The target is a bacterial thioesterase domain-containing protein.

Target sequence: MNPESAHLISKAISGPFAKHLSISVVEAKTGHAVLEMPIGKIHKEIDGKVSYGAIVALADTTIGIGARTVMGKGEESATLEIQIIQLEQTSASHLISNSIIRREDDMLITGTVTVSDKHGNEIAIGQGTFAIFQANQSPTHIKTSAPS

Starting minibinder sequence: MELSKEEVIEEGDRELKRYLRENRDEIVEILREGRDVSFFVKGENVRVQISFFRVKKGIVVLPTVISDEKLDAYNLGSEELLELIEEIIEEVR

Predicted structure:
């Protein structure tokens, strides 16, 4: 992974939302990202289950960080489509998320993500597609589909 | 030339069915090994992403078409496509 990608990854997870959720990068290399999220009170619903929103946030961040590993200097991305499916509810104290990313061409990145607990139970899966653009050209005409 | 939603879905469906038929044995082999598999298929005016996730409950499949010009995305799910996907899943023990 080149130094610019490492810097941009560090910047991306330093935002207030990722910090609030305690999301951190375990590993990032070309085409792959592994993130983790320890589960605290803020992540849970009243019944003690991990919030769907927290799981989605971890998955989305993992795909986004993974996308950074295949992007070059001056490139930015925008989500075209992302689907996240929670497979089961969980009371786990720690979640791990793994993305696999491919750069398909100059314009498109595709990726998948799996969220699991320490025991290997699959909690959520997802896939996404992202448009690539140069930082000095805003993609004002890119549309995204509504969640299905 | 700008395609309608229906035209994008029709092309994506056609391209994905062709790809699945041509690569069925490889897909089944990967899934039998307990691995997930994901493909990107390029058509004339569209691109298709499909992922097969091998999970404890079985196999989850997510097929999406994206128009090249507008970058709009739609889910794919024609009857024939779903039957083909199910045949592949059933061939994976």
């Amino acid at each position: 992974m080149n130094p610019e990608s490492a810097h941009l990854i560090s910047k991306a997870i330093s935002g207030p939302f990722a910090k609030h959720l305690s999301i951190s990068v375990v590993e990032a290399k070309t085409g792959h990202a592994v993130l983790e999220m320890p589960i605290g009170k803020i992540h849970k619903e009243i019944d003690g289950k991990v919030s769907y929103g927290a799981i989605v946030a971890l998955a989305d961040t993992t795909i986004g960080i993974g996308a950074r590993t295949v992007m070059g200097k001056g490139e930015e991305s925008a989500t075209l489509e992302i689907q996240i499916i929670q497979l089961e509810q969980t009371s786990a104290s720690h979640l791990i998320s793994n993305s696999i990313i491919r750069r398909e061409d100059d314009m498109l990145i595709t990726g998948t993500v799996t969220v699991s607990d320490k025991h290997g139970n699959e909690i959520a899966i997802g896939q996404g597609t992202f448009a690539i653009f140069q930082a000095n050209q805003s993609p004002t005409h890119i549309k995204t589909s509504a969640p299905s | 030339m700008e395609l309608s939603k229906e035209e994008v879905i029709e092309e994506g469906d056609r391209e994905l069915k062709r790809y699945l038929r041509e690569n069925r044995d490889e897909i089944v082999e990967i899934l039998r090994e307990g691995r997930d598999v994901s493909f990107f298929v390029k058509g004339e005016n569209v691109r298709v992403q499909i992922s097969f996730f091998r999970v404890k409950k079985g196999i989850v499949v997510l097929p999406t078409v994206i128009s090249d010009e507008k970058l709009d995305a739609y889910n794919l799910g024609s009857e024939e496509l779903l039957e083909l996907i199910e045949e592949i899943i059933e061939e994976v023990r």

All structures described here, and every gain, loss or lack of change in binding, are computational estimates rather than measurements.

## Position 53

Given F53W, the variant is expected to fall far short of the incumbent, here the starting design, in binding the target. Phe53, on the binder's second strand, rests on the target's Thr112, Ile125 and Gly126. Tryptophan keeps these neighbors and also reaches Gln127, while the binder's Gln49 loses its hydrogen bond to the target's Gly128 backbone. The larger ring may fit this surface less well despite touching more of it.

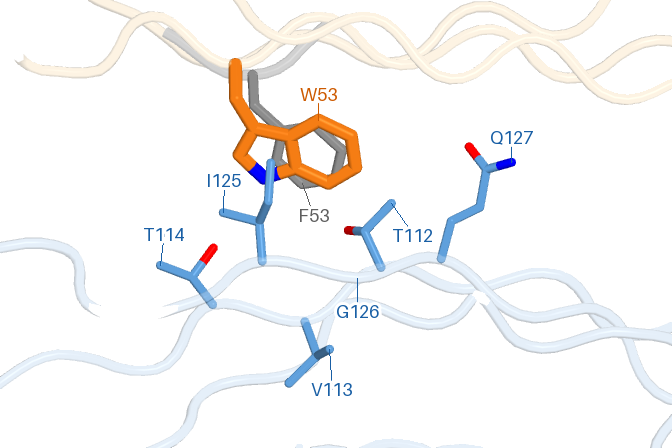
F53W near the target's Thr112, Ile125, Gly126 and Gln127, with the old side chain gray, the new one orange and target residues blue. Only one of the repeated predictions is pictured each time, with dashes for its possible hydrogen bonds; the text goes by what most predictions agree on, which may be fewer bonds.

## Position 73

The predicted effect of A73L is a decline in affinity from the incumbent. Ala73, on the binder's fourth strand, lies against the target's Glu81 and makes a backbone hydrogen bond to Ser145. Leucine adds contact with the target's Leu80, but the Ser145 bond disappears, as does the bond from the binder's Gln49 to Gly128. A small side chain may let this strand sit more comfortably.

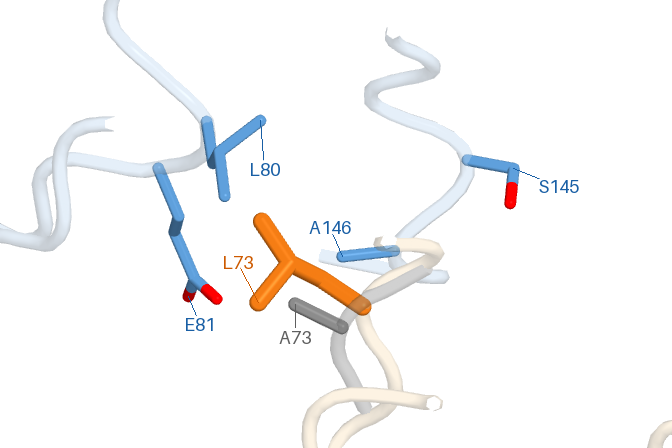
A73L beside the target's Leu80, Glu81 and Ser145.

## Positions 62 and 72

L62A with D72S is estimated to diminish binding sharply. No reliable bound arrangement emerges for this variant. Leu62, on the binder's third strand, had covered the target's Ile85 and Gln127 and hydrogen-bonded to Gln127 through its backbone, whereas the binder's Asp72 only grazed the target's Lys143. Lost hydrophobic bulk at 62 is the likelier cause, though the replacements are not tested separately.

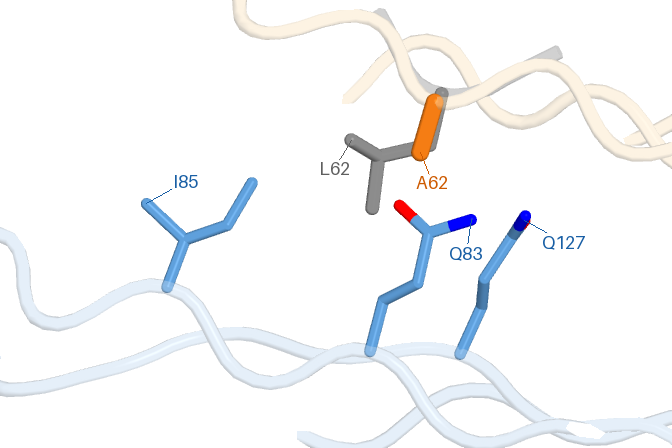
L62A with the target's Gln83, Ile85 and Gln127.

## Positions 38 and 64

Against the incumbent, S38P with T64L is predicted to make a much poorer binder. Proline, in the first strand, meets the target's Arg102. Leucine, in the third, trades threonine's hydrogen bonds to the target's Gln83 and Gln127 for contact with Glu81. The binder's Leu62 also loses its backbone bond to Gln127, and its Gln49 bonds to Gln127 instead of Gly128. Proline lacks the backbone NH used in strand pairing and leucine adds bulk, so either could disturb the sheet.

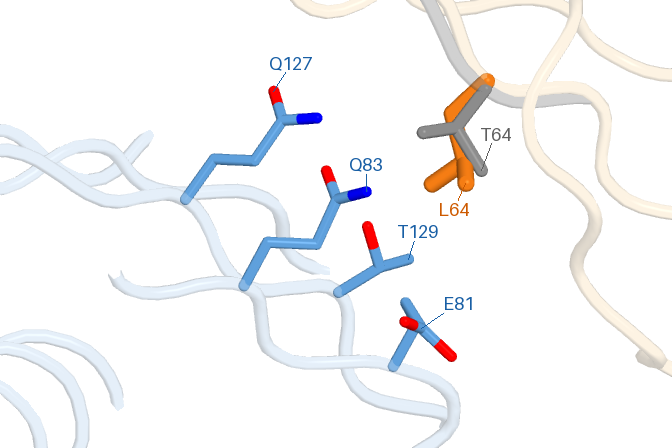
T64L among the target's Glu81, Gln83, Gln127 and Thr129.

## Position 68

With D68N, the variant is expected to surpass the incumbent in binding, and it takes over that role. Neither aspartate nor asparagine at this binder loop position holds a steady contact with the target, so the contacts do not explain the gain. Removing a negative charge might help the loop's conformation or the longer-range electrostatics.

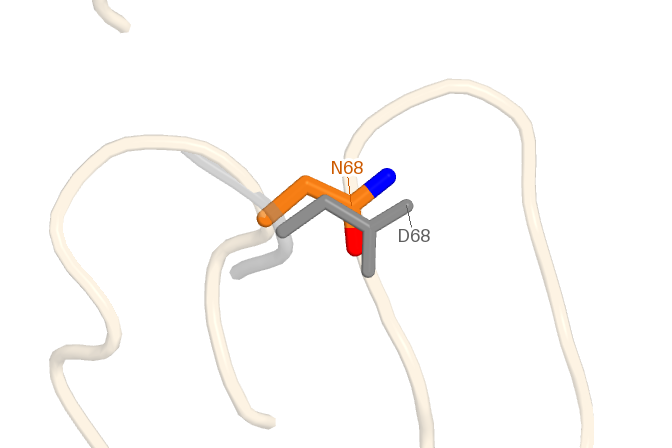
D68N, with no target residue close enough to be drawn.

## Positions 62 and 66

Predicted affinity falls steeply from the incumbent, which now carries Asn68, when L62W and I66H are combined. Tryptophan spreads beyond leucine's patch of target Gln83, Ile85 and Gln127 onto Ile125 and Gly126, but the backbone bond to Gln127 is gone. Histidine keeps isoleucine's contact with the target's Thr129 and adds a hydrogen bond to it, while the binder's Gln49 loses its bonds to Thr129 and Gly128. Two rings on the third strand may crowd out the existing polar contacts.

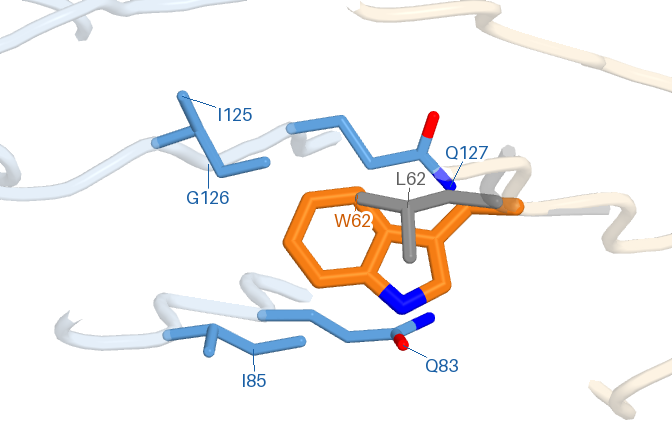
L62W over the target's Gln83, Ile85, Ile125, Gly126 and Gln127.

## Positions 60 and 73

V60E together with A73L is estimated to weaken binding greatly. Val60, on the binder's third strand, touches the target's Ile125. Glutamate lies against both Ile125 and Leu87, which plausibly costs it water without supplying a countercharge. Leu73 retains alanine's contact with the target's Glu81, but A73L was already unfavorable alone, so glutamate cannot take all the blame.

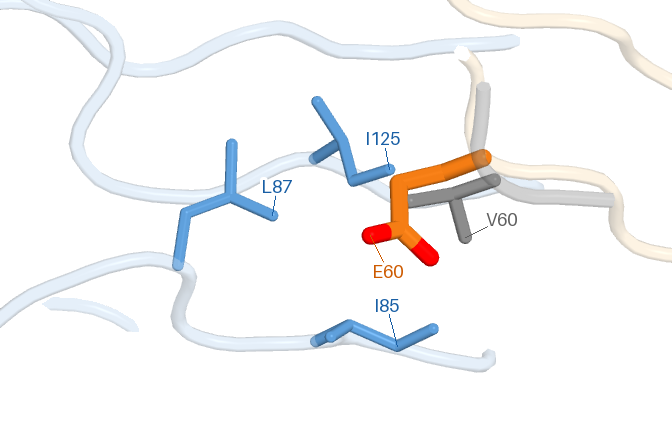
V60E near the target's Ile85, Leu87 and Ile125.

## Position 53 with serine

F53S is predicted to leave the binder far poorer than the incumbent. Phenylalanine covers the target's Thr112 and Ile125, whereas serine scarcely reaches Ile125. Since tryptophan also fares badly, the site appears to need a substantial nonpolar side chain of about phenylalanine's size and shape.

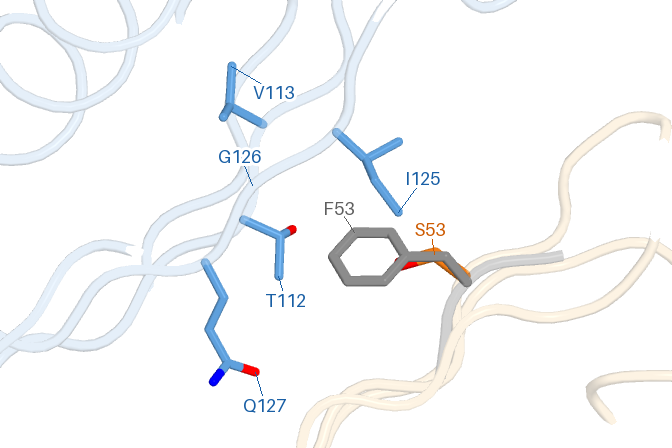
F53S with the target's Thr112, Ile125, Gly126 and Gln127.

## Position 55

The V55N variant is expected to bind less well than the incumbent. From a binder loop, valine contacts the target's Leu87 and Glu122. Asparagine keeps only Glu122, suggesting that a polar amide is a poor substitute for valine's methyl groups beside the target's leucine.

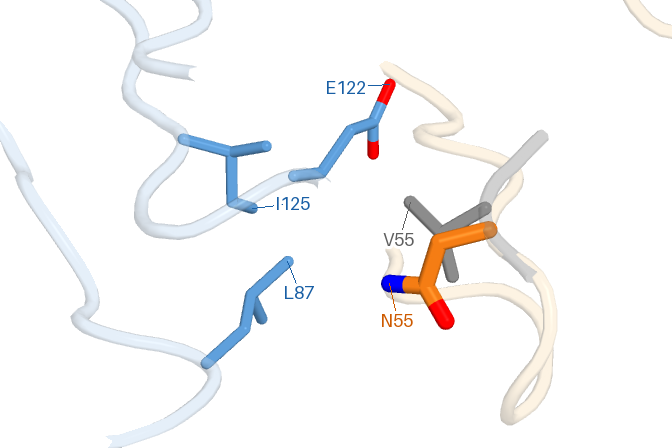
V55N beside the target's Leu87, Glu122 and Ile125.

## Positions 38 and 56

For S38H with K56E, predicted affinity shows essentially no departure from the incumbent, which stays in place. Serine barely reaches the target's Arg102 and Thr112; histidine lies against both and hydrogen-bonds to Arg102 through side chain and backbone. Glutamate at loop position 56 gives up lysine's hydrogen bond to the target's Asn121, so a gain and a loss may cancel.

The bond from the binder's Gln49 to the target's Gly128 vanishes here, as it does in most of the preceding variants. Its loss in a neutral variant makes it a weak explanation for their declines.

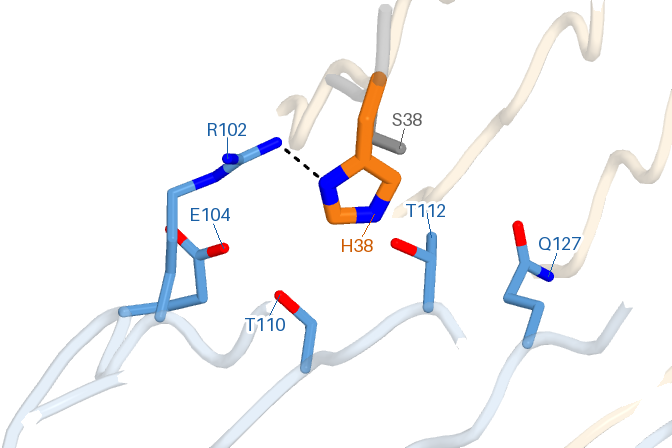
S38H near the target's Arg102, Thr112 and Gln127.

## Positions 50 and 54

Combining I50L and R54E is estimated to reduce binding severely. On the binder's second strand, Ile50 only brushes the target's Gln127, and leucine makes no steady contact. Position 54 remains at the fringe of the target's Glu122. These marginal contacts do not account for so large a drop; repulsion between the glutamates or a disturbed binder fold are possibilities.

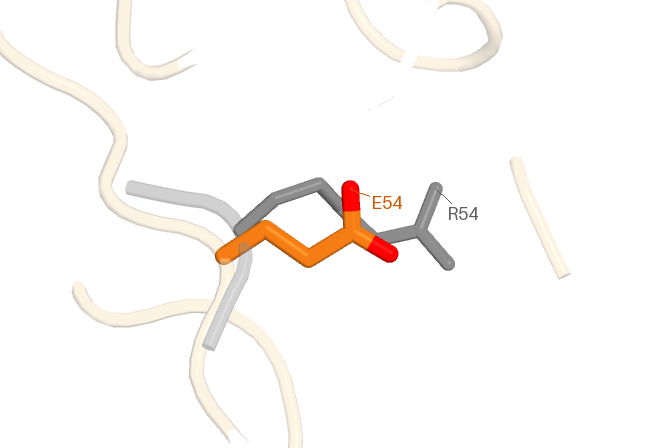
R54E, with no target residue near enough to be drawn.

## Positions 40 and 51

Relative to the incumbent, F40S with S51E is predicted to give a poorer binder. Phe40, on the first strand, covers the target's Glu104, Leu108 and Thr110, while serine instead hydrogen-bonds to Arg102 and Glu104. On the second strand, Glu51 presses against the target's Thr112 and Gln127 without serine's hydrogen bond to Gln127. The binder shifts, and its Ser38 and Gln49 bond to Arg102, with Gln49 releasing Gly128 and Thr129. The new polar contacts apparently fail to repay those lost.

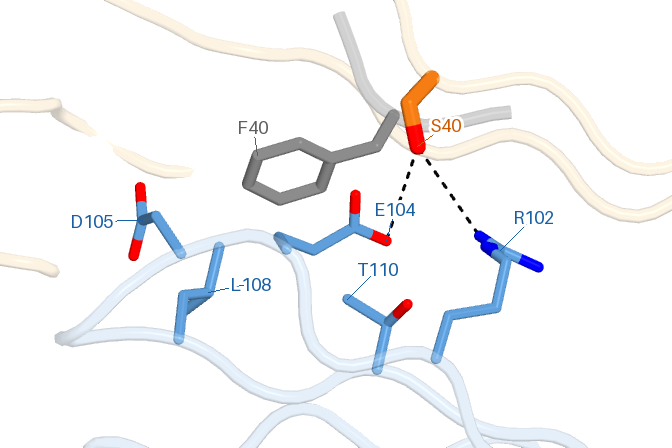
F40S among the target's Arg102, Glu104, Leu108 and Thr110.

## Positions 51 and 75

Given S51R and N75T, binding is expected to fall well below the incumbent's. Arg51 reaches the target's Thr112, but loses the Gln127 hydrogen bond and brings its positive charge close to the target's Arg102. On the fourth strand, threonine fails to keep Asn75's hydrogen bond to the target's Gln83. The binder's Leu62 loses its backbone bond to Gln127 too. A new salt bridge from the binder's Lys57 to the target's Glu88 seems insufficient to offset these losses and the likely repulsion.

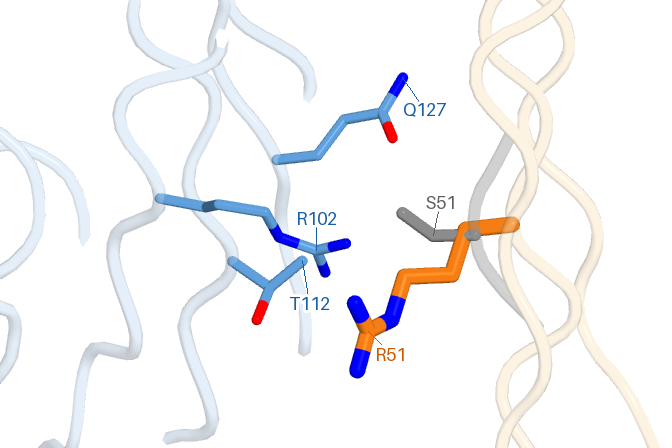
S51R near the target's Arg102, Thr112 and Gln127.

## Position 73 with lysine

A73K brings a predicted decline in affinity from the incumbent. Lysine retains the contact with the target's Glu81 and adds a hydrogen bond to Thr129, but forms no salt bridge with the glutamate. The contacts alone do not explain the decline. Taken with the leucine result, it suggests that this binder position prefers a small residue.

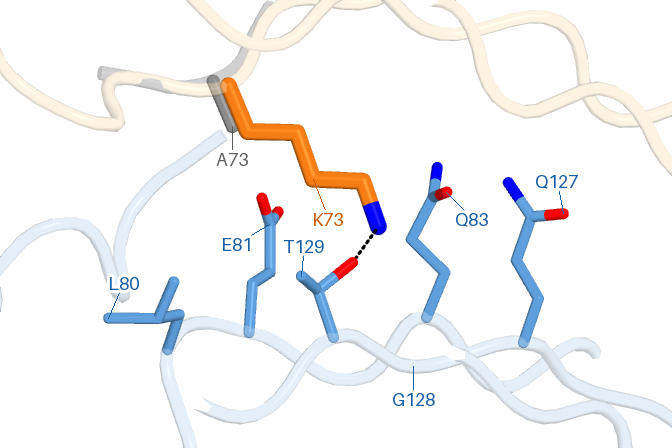
A73K with the target's Leu80, Glu81 and Thr129.

## Position 51

S51A is estimated to diminish binding. Alanine removes the binder's hydroxyl, and with it the hydrogen bond to the target's Gln127, leaving only faint contact with Thr112 and Gln127. This single replacement supports a role for that bond, which the glutamate and arginine variants also lack.

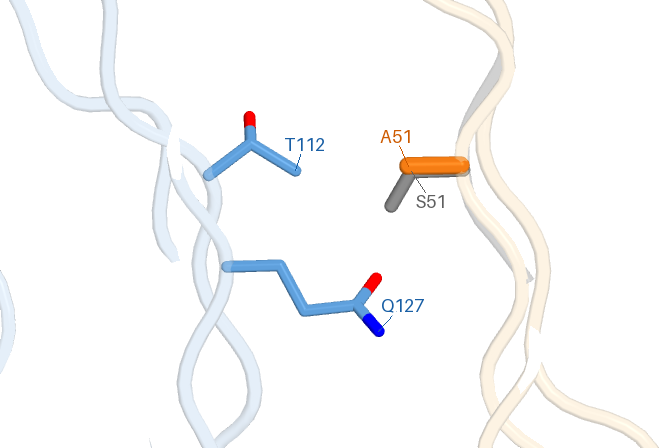
S51A beside the target's Thr112 and Gln127.

## Position 66

Compared with the incumbent, I66M is predicted to yield a weaker binder. Isoleucine, on the third strand, sits against the target's Thr129, while methionine contacts Leu108 instead. The binder's Gln49 gains a hydrogen bond to the target's Gly111 backbone, but this does not rescue the variant. A branched residue that favors strands may hold this position better than a flexible one.

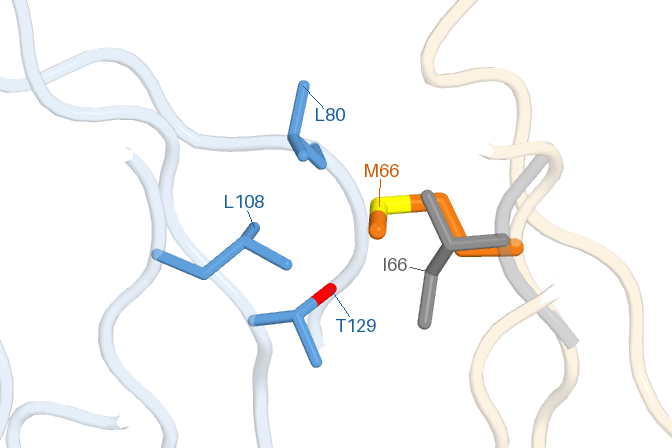
I66M near the target's Leu80, Leu108 and Thr129.

## Positions 49 and 64

With Q49H and T64V, the variant is expected to bind better than the incumbent, and replaces it. On the second strand, histidine preserves glutamine's contacts with the target's Thr110 and Gln127 and its hydrogen bond to Thr129, dropping the one to Gly128. Valine gives up threonine's bonds to the target's Gln83 and Gln127 and rests on Glu81, so those bonds appear dispensable in this setting. Unlike the leucine tried earlier, valine retains threonine's size and branching. Neither replacement can be credited alone.

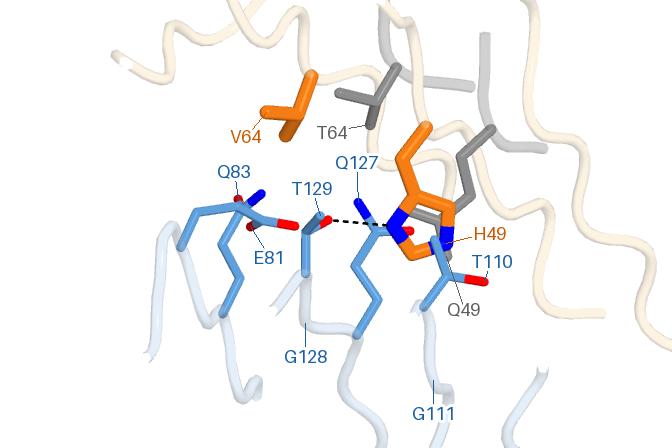
Q49H and T64V among the target's Glu81, Gln83, Thr110, Gln127 and Thr129.

## Positions 39 and 40

For F39K with F40L, the prediction is improved affinity over the incumbent, and both join Asn68, His49 and Val64. On the first strand, Phe39 had no steady target contact, and lysine only skims the target's Arg102. Leu40 keeps phenylalanine's contacts with the target's Glu104 and Thr110 but leaves Leu108.

Elsewhere, the binder's Ser38 gains a backbone hydrogen bond to Arg102, and His49 gains a hydrogen bond to Glu81 and a backbone bond to Gln127. The binder's Val55 and Leu71 lose contact with Ile125 and Met107, respectively. The pair may let the sheet settle more closely on the target, although their separate contributions are unknown.

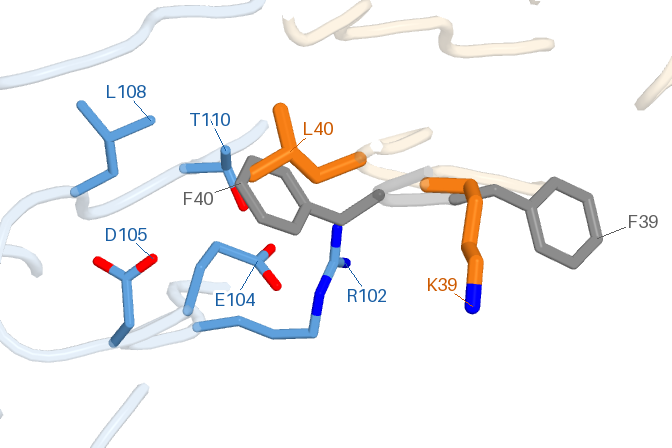
F40L and F39K near the target's Arg102, Glu104, Leu108 and Thr110.

## What the predictions favor

The best design carries F39K, F40L, Q49H, T64V and D68N. It is predicted to bind far better than the starting design, with a confidently modelled interface.

Final sequence: MELSKEEVIEEGDRELKRYLRENRDEIVEILREGRDVSKLVKGENVRVHISFFRVKKGIVVLPVVISNEKLDAYNLGSEELLELIEEIIEEVR

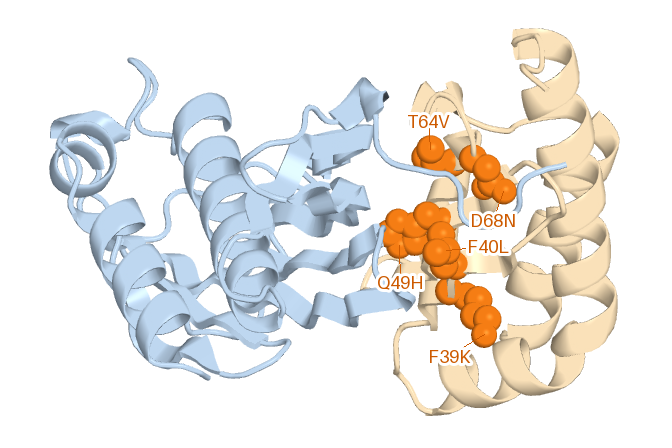
The whole final complex, with the target pale blue, the binder pale orange and side chains that differ from the start as orange spheres.

The predictions favor a binder sheet that meets the target's strands with closely sized side chains. On the nonpolar patch around the target's Ile85, Leu87 and Ile125, they favor the binder's Phe53 and Val55 and, on evidence from paired replacements, Val60 and Leu62. Around the target's Gln127 and Thr129, they favor a small hydrogen-bonding serine at 51, the combination of His49 and Val64, and a branched isoleucine at 66. Position 73 does best as a small alanine against the target's Glu81, and neutral asparagine is preferred to aspartate at loop position 68.

In the best model, Leu40, introduced with Lys39, supplies nonpolar contact with the target's Thr110, and Asn75 hydrogen-bonds to Gln83. The binder's Arg47 and Lys57 form salt bridges with the target's Asp105 and Glu88, though neither is tested by replacement.

The predictions discourage enlarging 53 or 73, stripping bulk from 53, removing the hydroxyl at 51 and placing polar groups against the nonpolar patch. Paired variants also caution against a much larger or smaller residue at 62, proline at 38 and a positive charge at 51 near the target's Arg102. Additional contacts alone are a poor guide, since several variants gain them and are still predicted to bind less well.